Editing a minibinder against a bacterial chemotaxis protein

The target, a bacterial chemotaxis protein or one domain of it: MRARAAEVSRLFEDGVRSGRITMAALFSADYAPVPGSNPPQFAPPFVAFTDAVLPPVLEGALRLGENVVFCAAVNRDGFLPTHNRKFSQAQGPDPVKNAALSRNRRFFDDRVGLAAGRSTAPFLIQAYRRDMGGGAFATMKDISAPIIVQGRHWGGLRIGYRAETVRLGLERAA

The starting binder, 82 residues long: DAAKEERIIAFLEDQLEILLEQVYEKFGVSVILIAQPGDKGDMLLSFDPEQPVSEETYQAVRAFIKEQSAGFLEAAEAERNS

Predicted starting complex, target first:
């Protein structure tokens, strides 16, 4: 986990060092809305840069295990600029489908998301229940580590994964 | 030692999953369980209710979590040192 967050930190620092992006742009809170998006999407000055550099790291994390649901970076505001490809679909007319599949360029500033984006601990583990639909429940696990750019805390890299399915009366051995 | 850290994380994740189910079964309360390294080489565990609860319920859940987690935090530290 921490090794992947350190790789993101290096990618951001390399971008700053090479002039591909400025520190001001990378840490900007200018969340320009994307017209017509529902759910709302935003295009701050750093989103084109993160779209260019993050996908290999984010997609690589999906191969860590079959229970890995996503890997994405969030900044201190809970803004998620770049997501896994499967959750970065172009929005269509159905906002329910958009909410499920167009998850890039959105705020995820609930308690779990903000904690992950604001924590400076070496890593943070969060576990909670999620209704998966159809009467199924899963334990969700979110592990995060901080992204540091030239000594400044930018946010956190999150890996979210569903715990192995546990059915009532079918508990796995410890 | 990245391999030991990964084993400790996987162990804690499994124990947190069990603990979440136990809290829900006993109290009907959904919580976010939060674990992170402490500055003494220990693991710190806290929780946040996802809905408002009475002070009495909060303290009962807190006491239950402390009691149920005492052994598994110690086991995680022993695994780290093996």
């Amino acid at each position: 986990m921490r090794a992947r967050a350190a790789e993101v930190s290096r990618l951001f620092e390399d971008g700053v060092r090479s002039g591909r992006i400025t520190m001001a742009a990378l840490f900007s809170a200018d969340y320009a809305p994307v017209p017509g998006s529902n759910p709302p999407q935003f295009a701050p000055p750093f989103v084109a840069f993160t779209d260019a550099v993050l996908p290999p790291v984010l997609e690589g994390a999906l191969r860590l295990g079959e229970n890995v649901v996503f890997c994405a970076a969030v900044n201190r505001d809970g803004f998620l600029p770049t997501h896994n490809r499967k959750f970065s679909q172009a929005q269509g007319p159905d906002p329910v489908k958009n909410a499920a599949l167009s998850r890039n360029r959105r705020f995820f500033d609930d308690r779990v998301g903000l904690a992950a984006g604001r924590s400076t601990a070496p890593f943070l583990i969060q576990a909670y229940r999620r209704d998966m639909g159809g009467g199924a429940f899963a334990t969700m696990k979110d592990i995060s580590a901080p992204i540091i750019v030239q000594g400044r805390h930018w946010g956190g890299l999150r890996i979210g994964y569903r715990a192995e399915t546990v059915r009532l009366g079918l508990e796995r051995a410890a | 030692d990245a391999a030991k850290e990964e084993r400790i994380i996987a162990f804690l994740e499994d124990q947190l999953e069990i603990l979440l189910e136990q809290v829900y079964e006993k109290f009907g309360v959904s919580v976010i369980l939060i674990a992170q390294p402490g500055d003494k080489g220990d693991m710190l565990l806290s929780f946040d209710p996802e809905q408002p609860v009475s002070e009495e319920t909060y303290q009962a859940v807190r006491a239950f979590i402390k009691e149920q987690s005492a052994g598994f935090l110690e086991a995680a530290e022993a695994e780290r040192n093996s």

The binder's first strand pairs with the target's backbone at I125 and A127, while its first helix lies across F123, I125, T139 and K141. Residues numbered above 100 belong to the target, and lower numbers to the binder unless stated. All structures and binding outcomes here are computed, not measured. Each variant is made from the best design so far, the incumbent.

Variant 1. E13Y replaces a helix glutamate lying against K141, and L33F a strand leucine whose backbone pairs with A127. The prediction is a loss in affinity. Y13 adds contact with I125 and a hydrogen bond to the D142 backbone, and F33 keeps the pairing, so the contacts leave the loss unexplained.

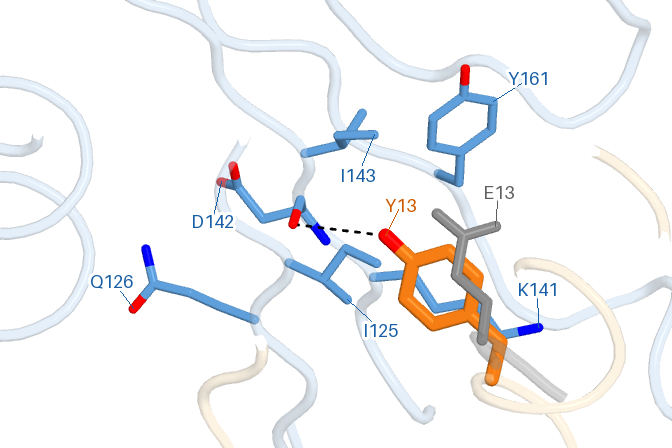
E13Y near I125, K141 and D142, with the old side chain gray, the new one orange and target residues blue. Each close-up shows one of several predicted models, with close polar atoms joined by dashes; some don't hold up in repeat predictions, and the text doesn't count them.

Variant 2. E5K reverses a helix charge that touches F123 and forms a salt bridge with the target's R2, while L33I alters the residue paired with A127. This variant is predicted to bind far less tightly. I33 stays paired, but K5 finds no lasting contact. Repulsion from R2 may contribute.

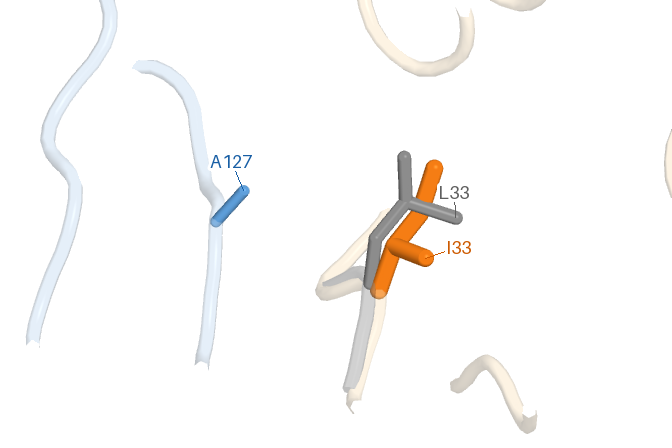
L33I beside the target's A127.

Variant 3. D14Q neutralizes a helix aspartate that grazes K141, and Q36L replaces a strand glutamine resting on A121 and L124. Predicted binding falls sharply. The complex cannot be modelled reliably, so the cause is unknown.

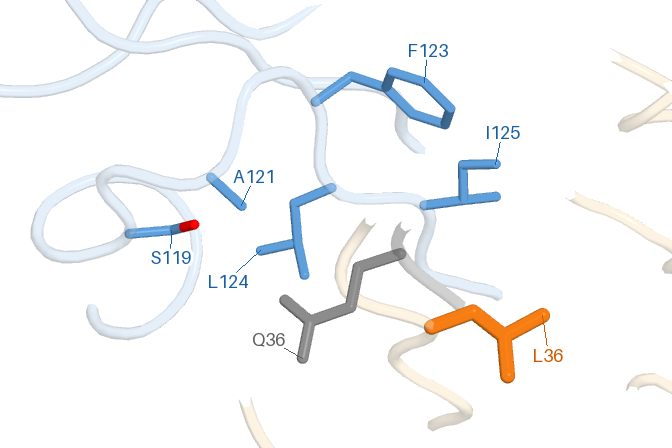
Q36L near A121, F123 and L124.

Variant 4. E13M replaces the glutamate against K141, and V31S a strand valine that brushes A127 and Y128. The prediction is a gain in affinity, and this variant becomes the incumbent. M13 reaches I125, K141 and Y161, while S31 remains peripheral. Flexible, nonpolar methionine plausibly suits this patch, although the serine may share the credit.

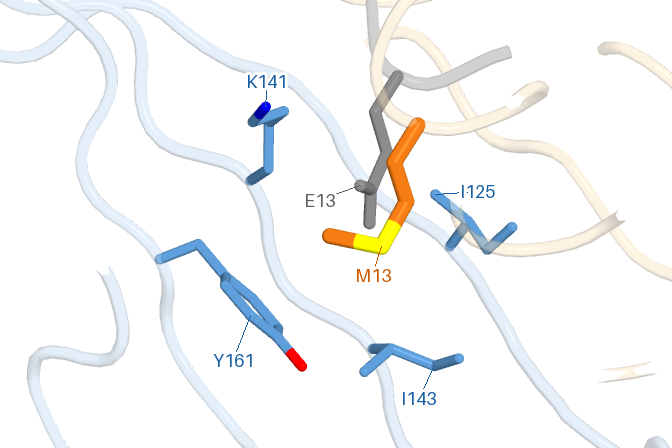
E13M among I125, K141, I143 and Y161.

Variant 5. E6K and E17R make two helix glutamates positive. E6 hydrogen-bonds to the backbone of the target's M1, while E17 touches T139 and A163 and forms a salt bridge with K141. The variant is expected to bind less tightly than the incumbent. K6 disengages, R17 keeps only T139, and D14 also loses a salt bridge to K141. That lysine probably prefers acidic neighbors.

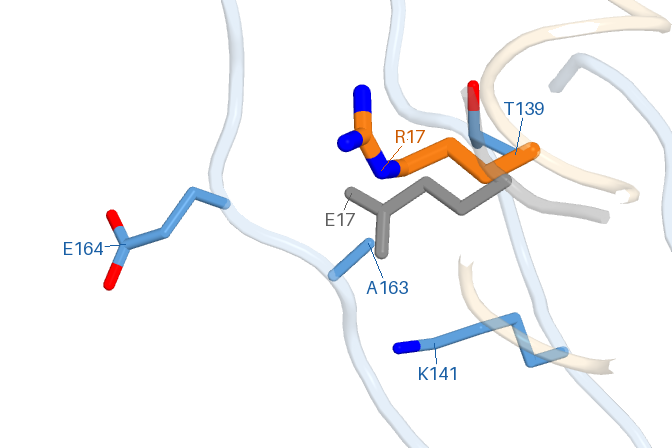
E17R near T139, K141 and A163.

Variant 6. L20F enlarges a helix leucine lying on A127, Y128 and R129, and Q51E charges a loop residue with no stable target contact. Predicted binding is about level, so the incumbent stays. F20 adds T139 as E17 loses it, perhaps an even trade, and E51 remains free.

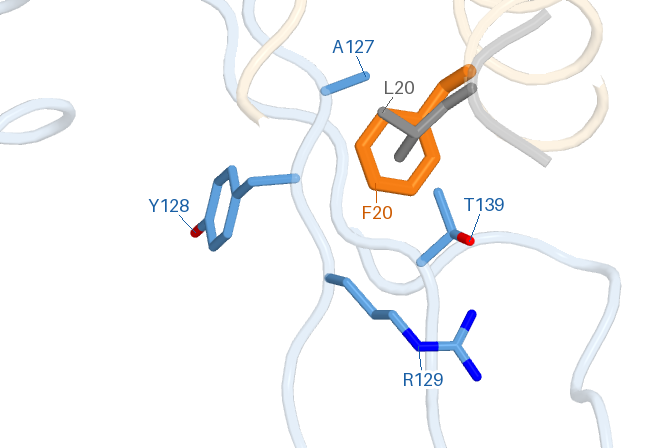
L20F beside A127, Y128, R129 and T139.

Variant 7. E6D shortens the glutamate bonded to the target's M1, and L16H replaces a helix leucine covering I125. The model indicates a loss in affinity. D6 keeps its bond and gains a salt bridge to the target's R4, and H16 touches I125 and A127, but the binder shifts and I32 leaves R111 and V112. A polar ring may sit poorly on this nonpolar surface.

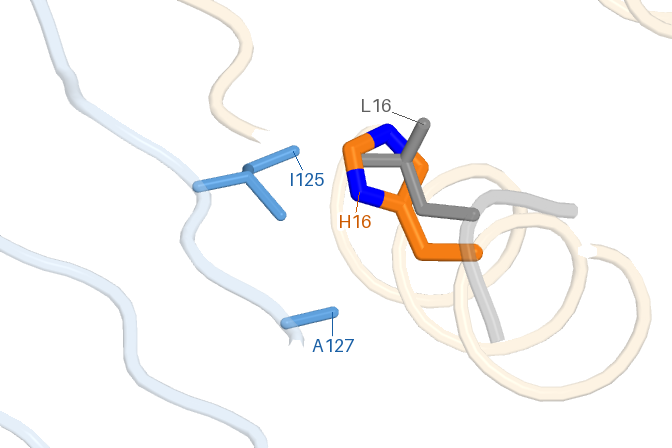
L16H against I125 and A127.

Variant 8. P49V replaces a second-strand proline whose backbone hydrogen-bonds to R111. The variant is predicted to bind more tightly and becomes the incumbent. V49 has no persistent target contact, though L20 gains T139 and I34 gains Q126. The benefit may be indirect, since valine generally suits strands better than proline.

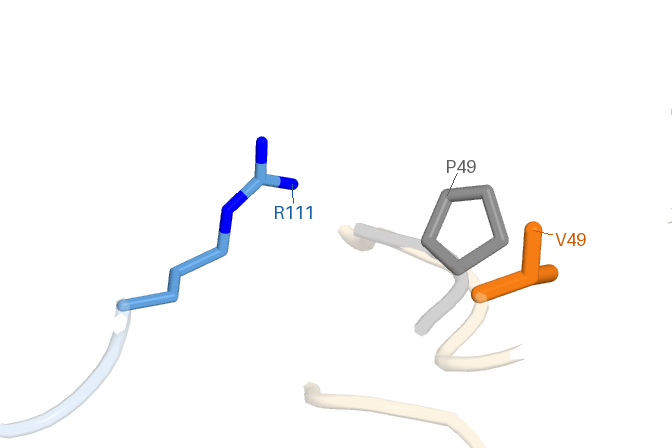
P49V near the target's R111.

Variant 9. D1E lengthens the binder's first residue, which makes no regular contact with the target. Predicted binding is essentially flat, and the edit is dropped. E1 likewise stays clear of the interface.

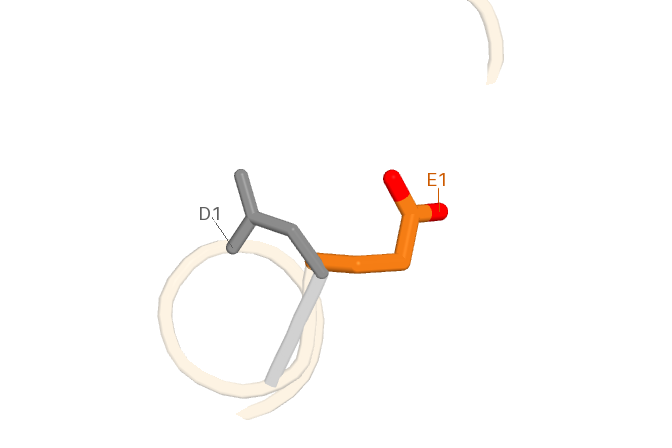
D1E, with no target residue close enough to draw.

Variant 10. L12I reshapes a helix leucine on I125, and L33G removes the side chain of the residue paired with A127. Affinity is computed to drop. I12 still touches I125, but G33 loses the pairing and only skims the target. Glycine's flexibility probably loosens the strand.

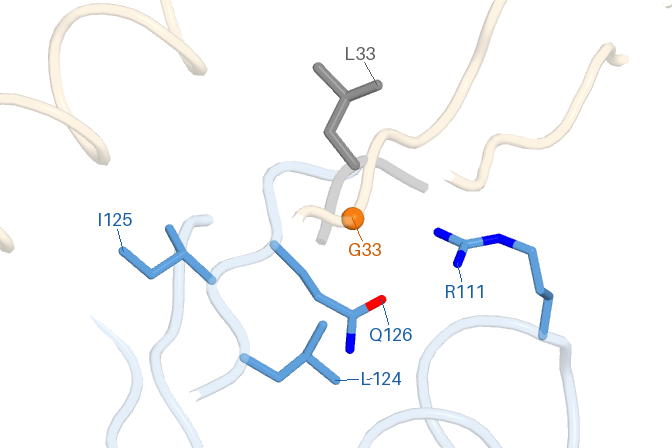
L33G near R111, L124, I125 and Q126, with the old binder laid onto the new pose.

Variant 11. M13L replaces the methionine against K141 and Y161, and A35E a strand alanine whose backbone pairs with I125. This variant is expected to bind far less tightly than the incumbent. L13 retains those neighbors and also touches I125 and D142, but E35 loses the pairing and rests on L124. The binder shifts, with I32 now paired to A127. The larger, charged side chain at 35 may push the strand out of register, though the edits are not tested separately.

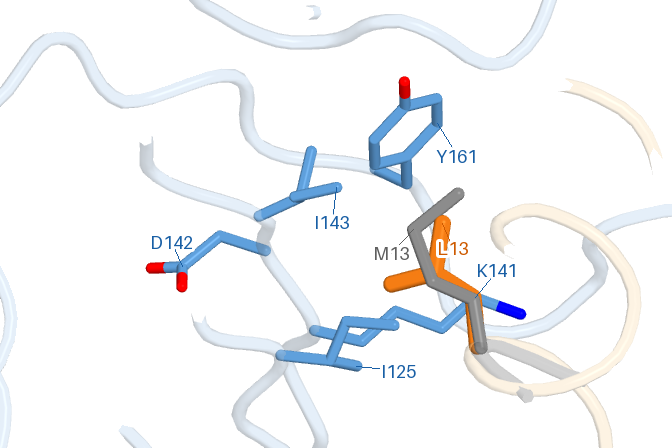
M13L among I125, K141, D142 and Y161.

Variant 12. S30N changes a loop serine that grazes R129, and I34R a strand isoleucine lying on L124 and Q126. Predicted binding rises, making this the incumbent. N30 hydrogen-bonds to R129, while R34 keeps both neighbors, reaches A115 and hydrogen-bonds to Q126. V49 now bonds to R111 through its backbone, although D48 loses its salt bridge there. Either new side chain, or both, could account for the gain.

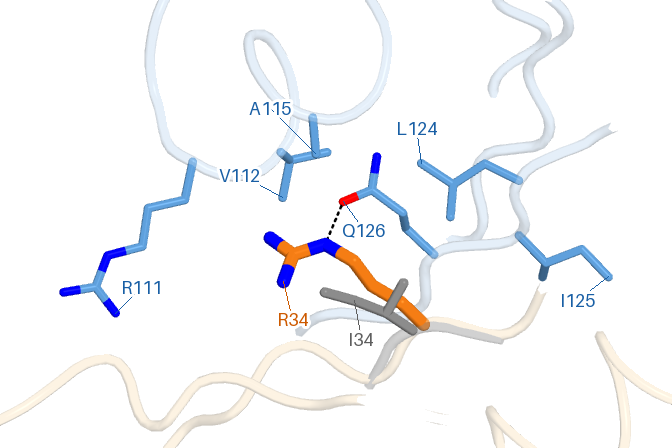
I34R near A115, L124 and Q126.

Variant 13. Y24W enlarges a helix tyrosine resting against R129. The prediction is little change in affinity, and the incumbent stands. W24 makes the same contact, suggesting that either ring serves.

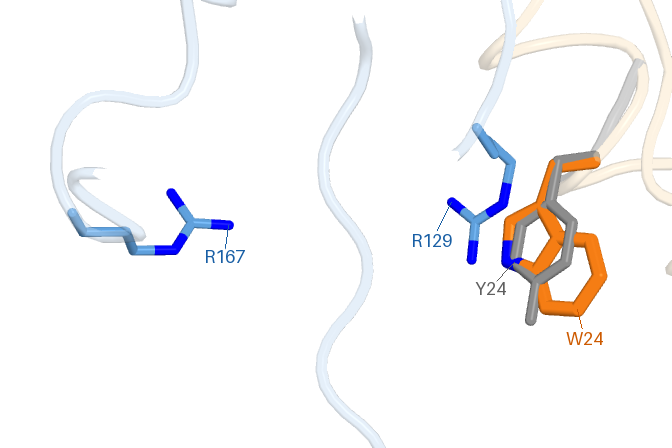
Y24W near R129 and R167.

Variant 14. E17D shortens the glutamate touching T139, K141 and A163, and D48A trims a second-strand aspartate against R111. The variant is modelled as binding less tightly. D17 keeps only T139, and A48 hardly reaches R111. With variant 5, this suggests that the K141 salt bridge from position 17 needs length as well as negative charge.

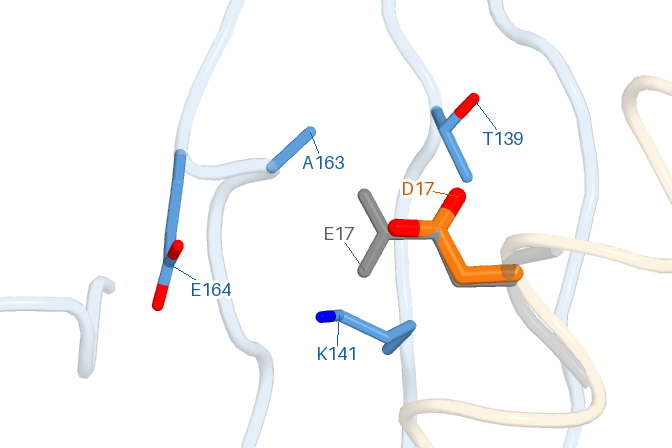
E17D near T139, K141 and A163.

Variant 15. L20W enlarges the leucine on A127, Y128 and R129, and E21D shortens a helix glutamate that brushes T139. Predicted binding is roughly unchanged, so neither edit is kept. W20 exchanges A127 for F137 and T139, while D21 hydrogen-bonds to T139 and forms a salt bridge with R167. Y24 leaves R129, which may offset these additions.

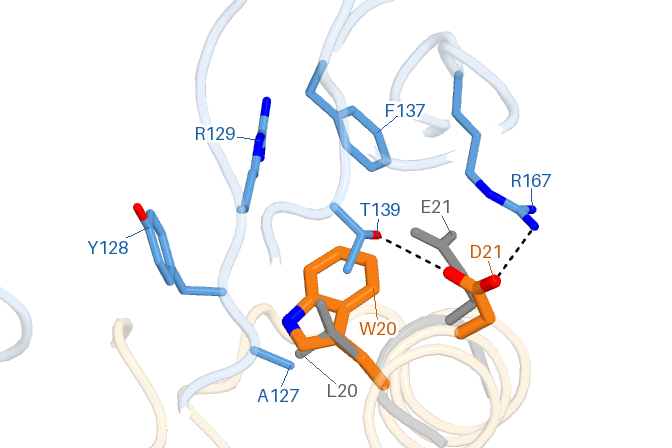
L20W and E21D near R129, F137, T139 and R167.

The best design is variant 12, which carries E13M, S30N, V31S, I34R and P49V. It has a confidently modelled interface and is predicted to bind far more tightly than the starting binder.

Its sequence is: DAAKEERIIAFLMDQLEILLEQVYEKFGVNSILRAQPGDKGDMLLSFDVEQPVSEETYQAVRAFIKEQSAGFLEAAEAERNS

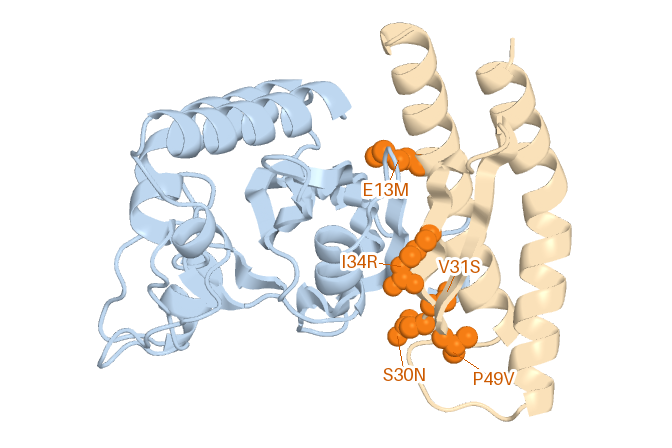
The final complex, with the target pale blue, the binder pale orange and side chains that differ from the start as orange spheres.

Against this target, the predictions favor a binder strand paired with A127 and I125 through L33 and A35, beside a helix presenting nonpolar I9, L12, M13 and L16 to the surface around I125. Acidic side chains suit the surrounding charges: E5 for the target's R2, and D14 and a full-length E17 for K141. N30 and R34 offer hydrogen bonds to R129 and Q126, and valine is preferred to proline at 49. Positions 20 and 24 tolerate larger rings without evident gain.

The predictions argue against positive charge at 5, 6 or 17, aspartate at 17, histidine at 16, any tested replacement of L33, glutamate at 35, and D14Q with Q36L. Each warning comes from paired edits, so the blame assigned to any single residue is provisional.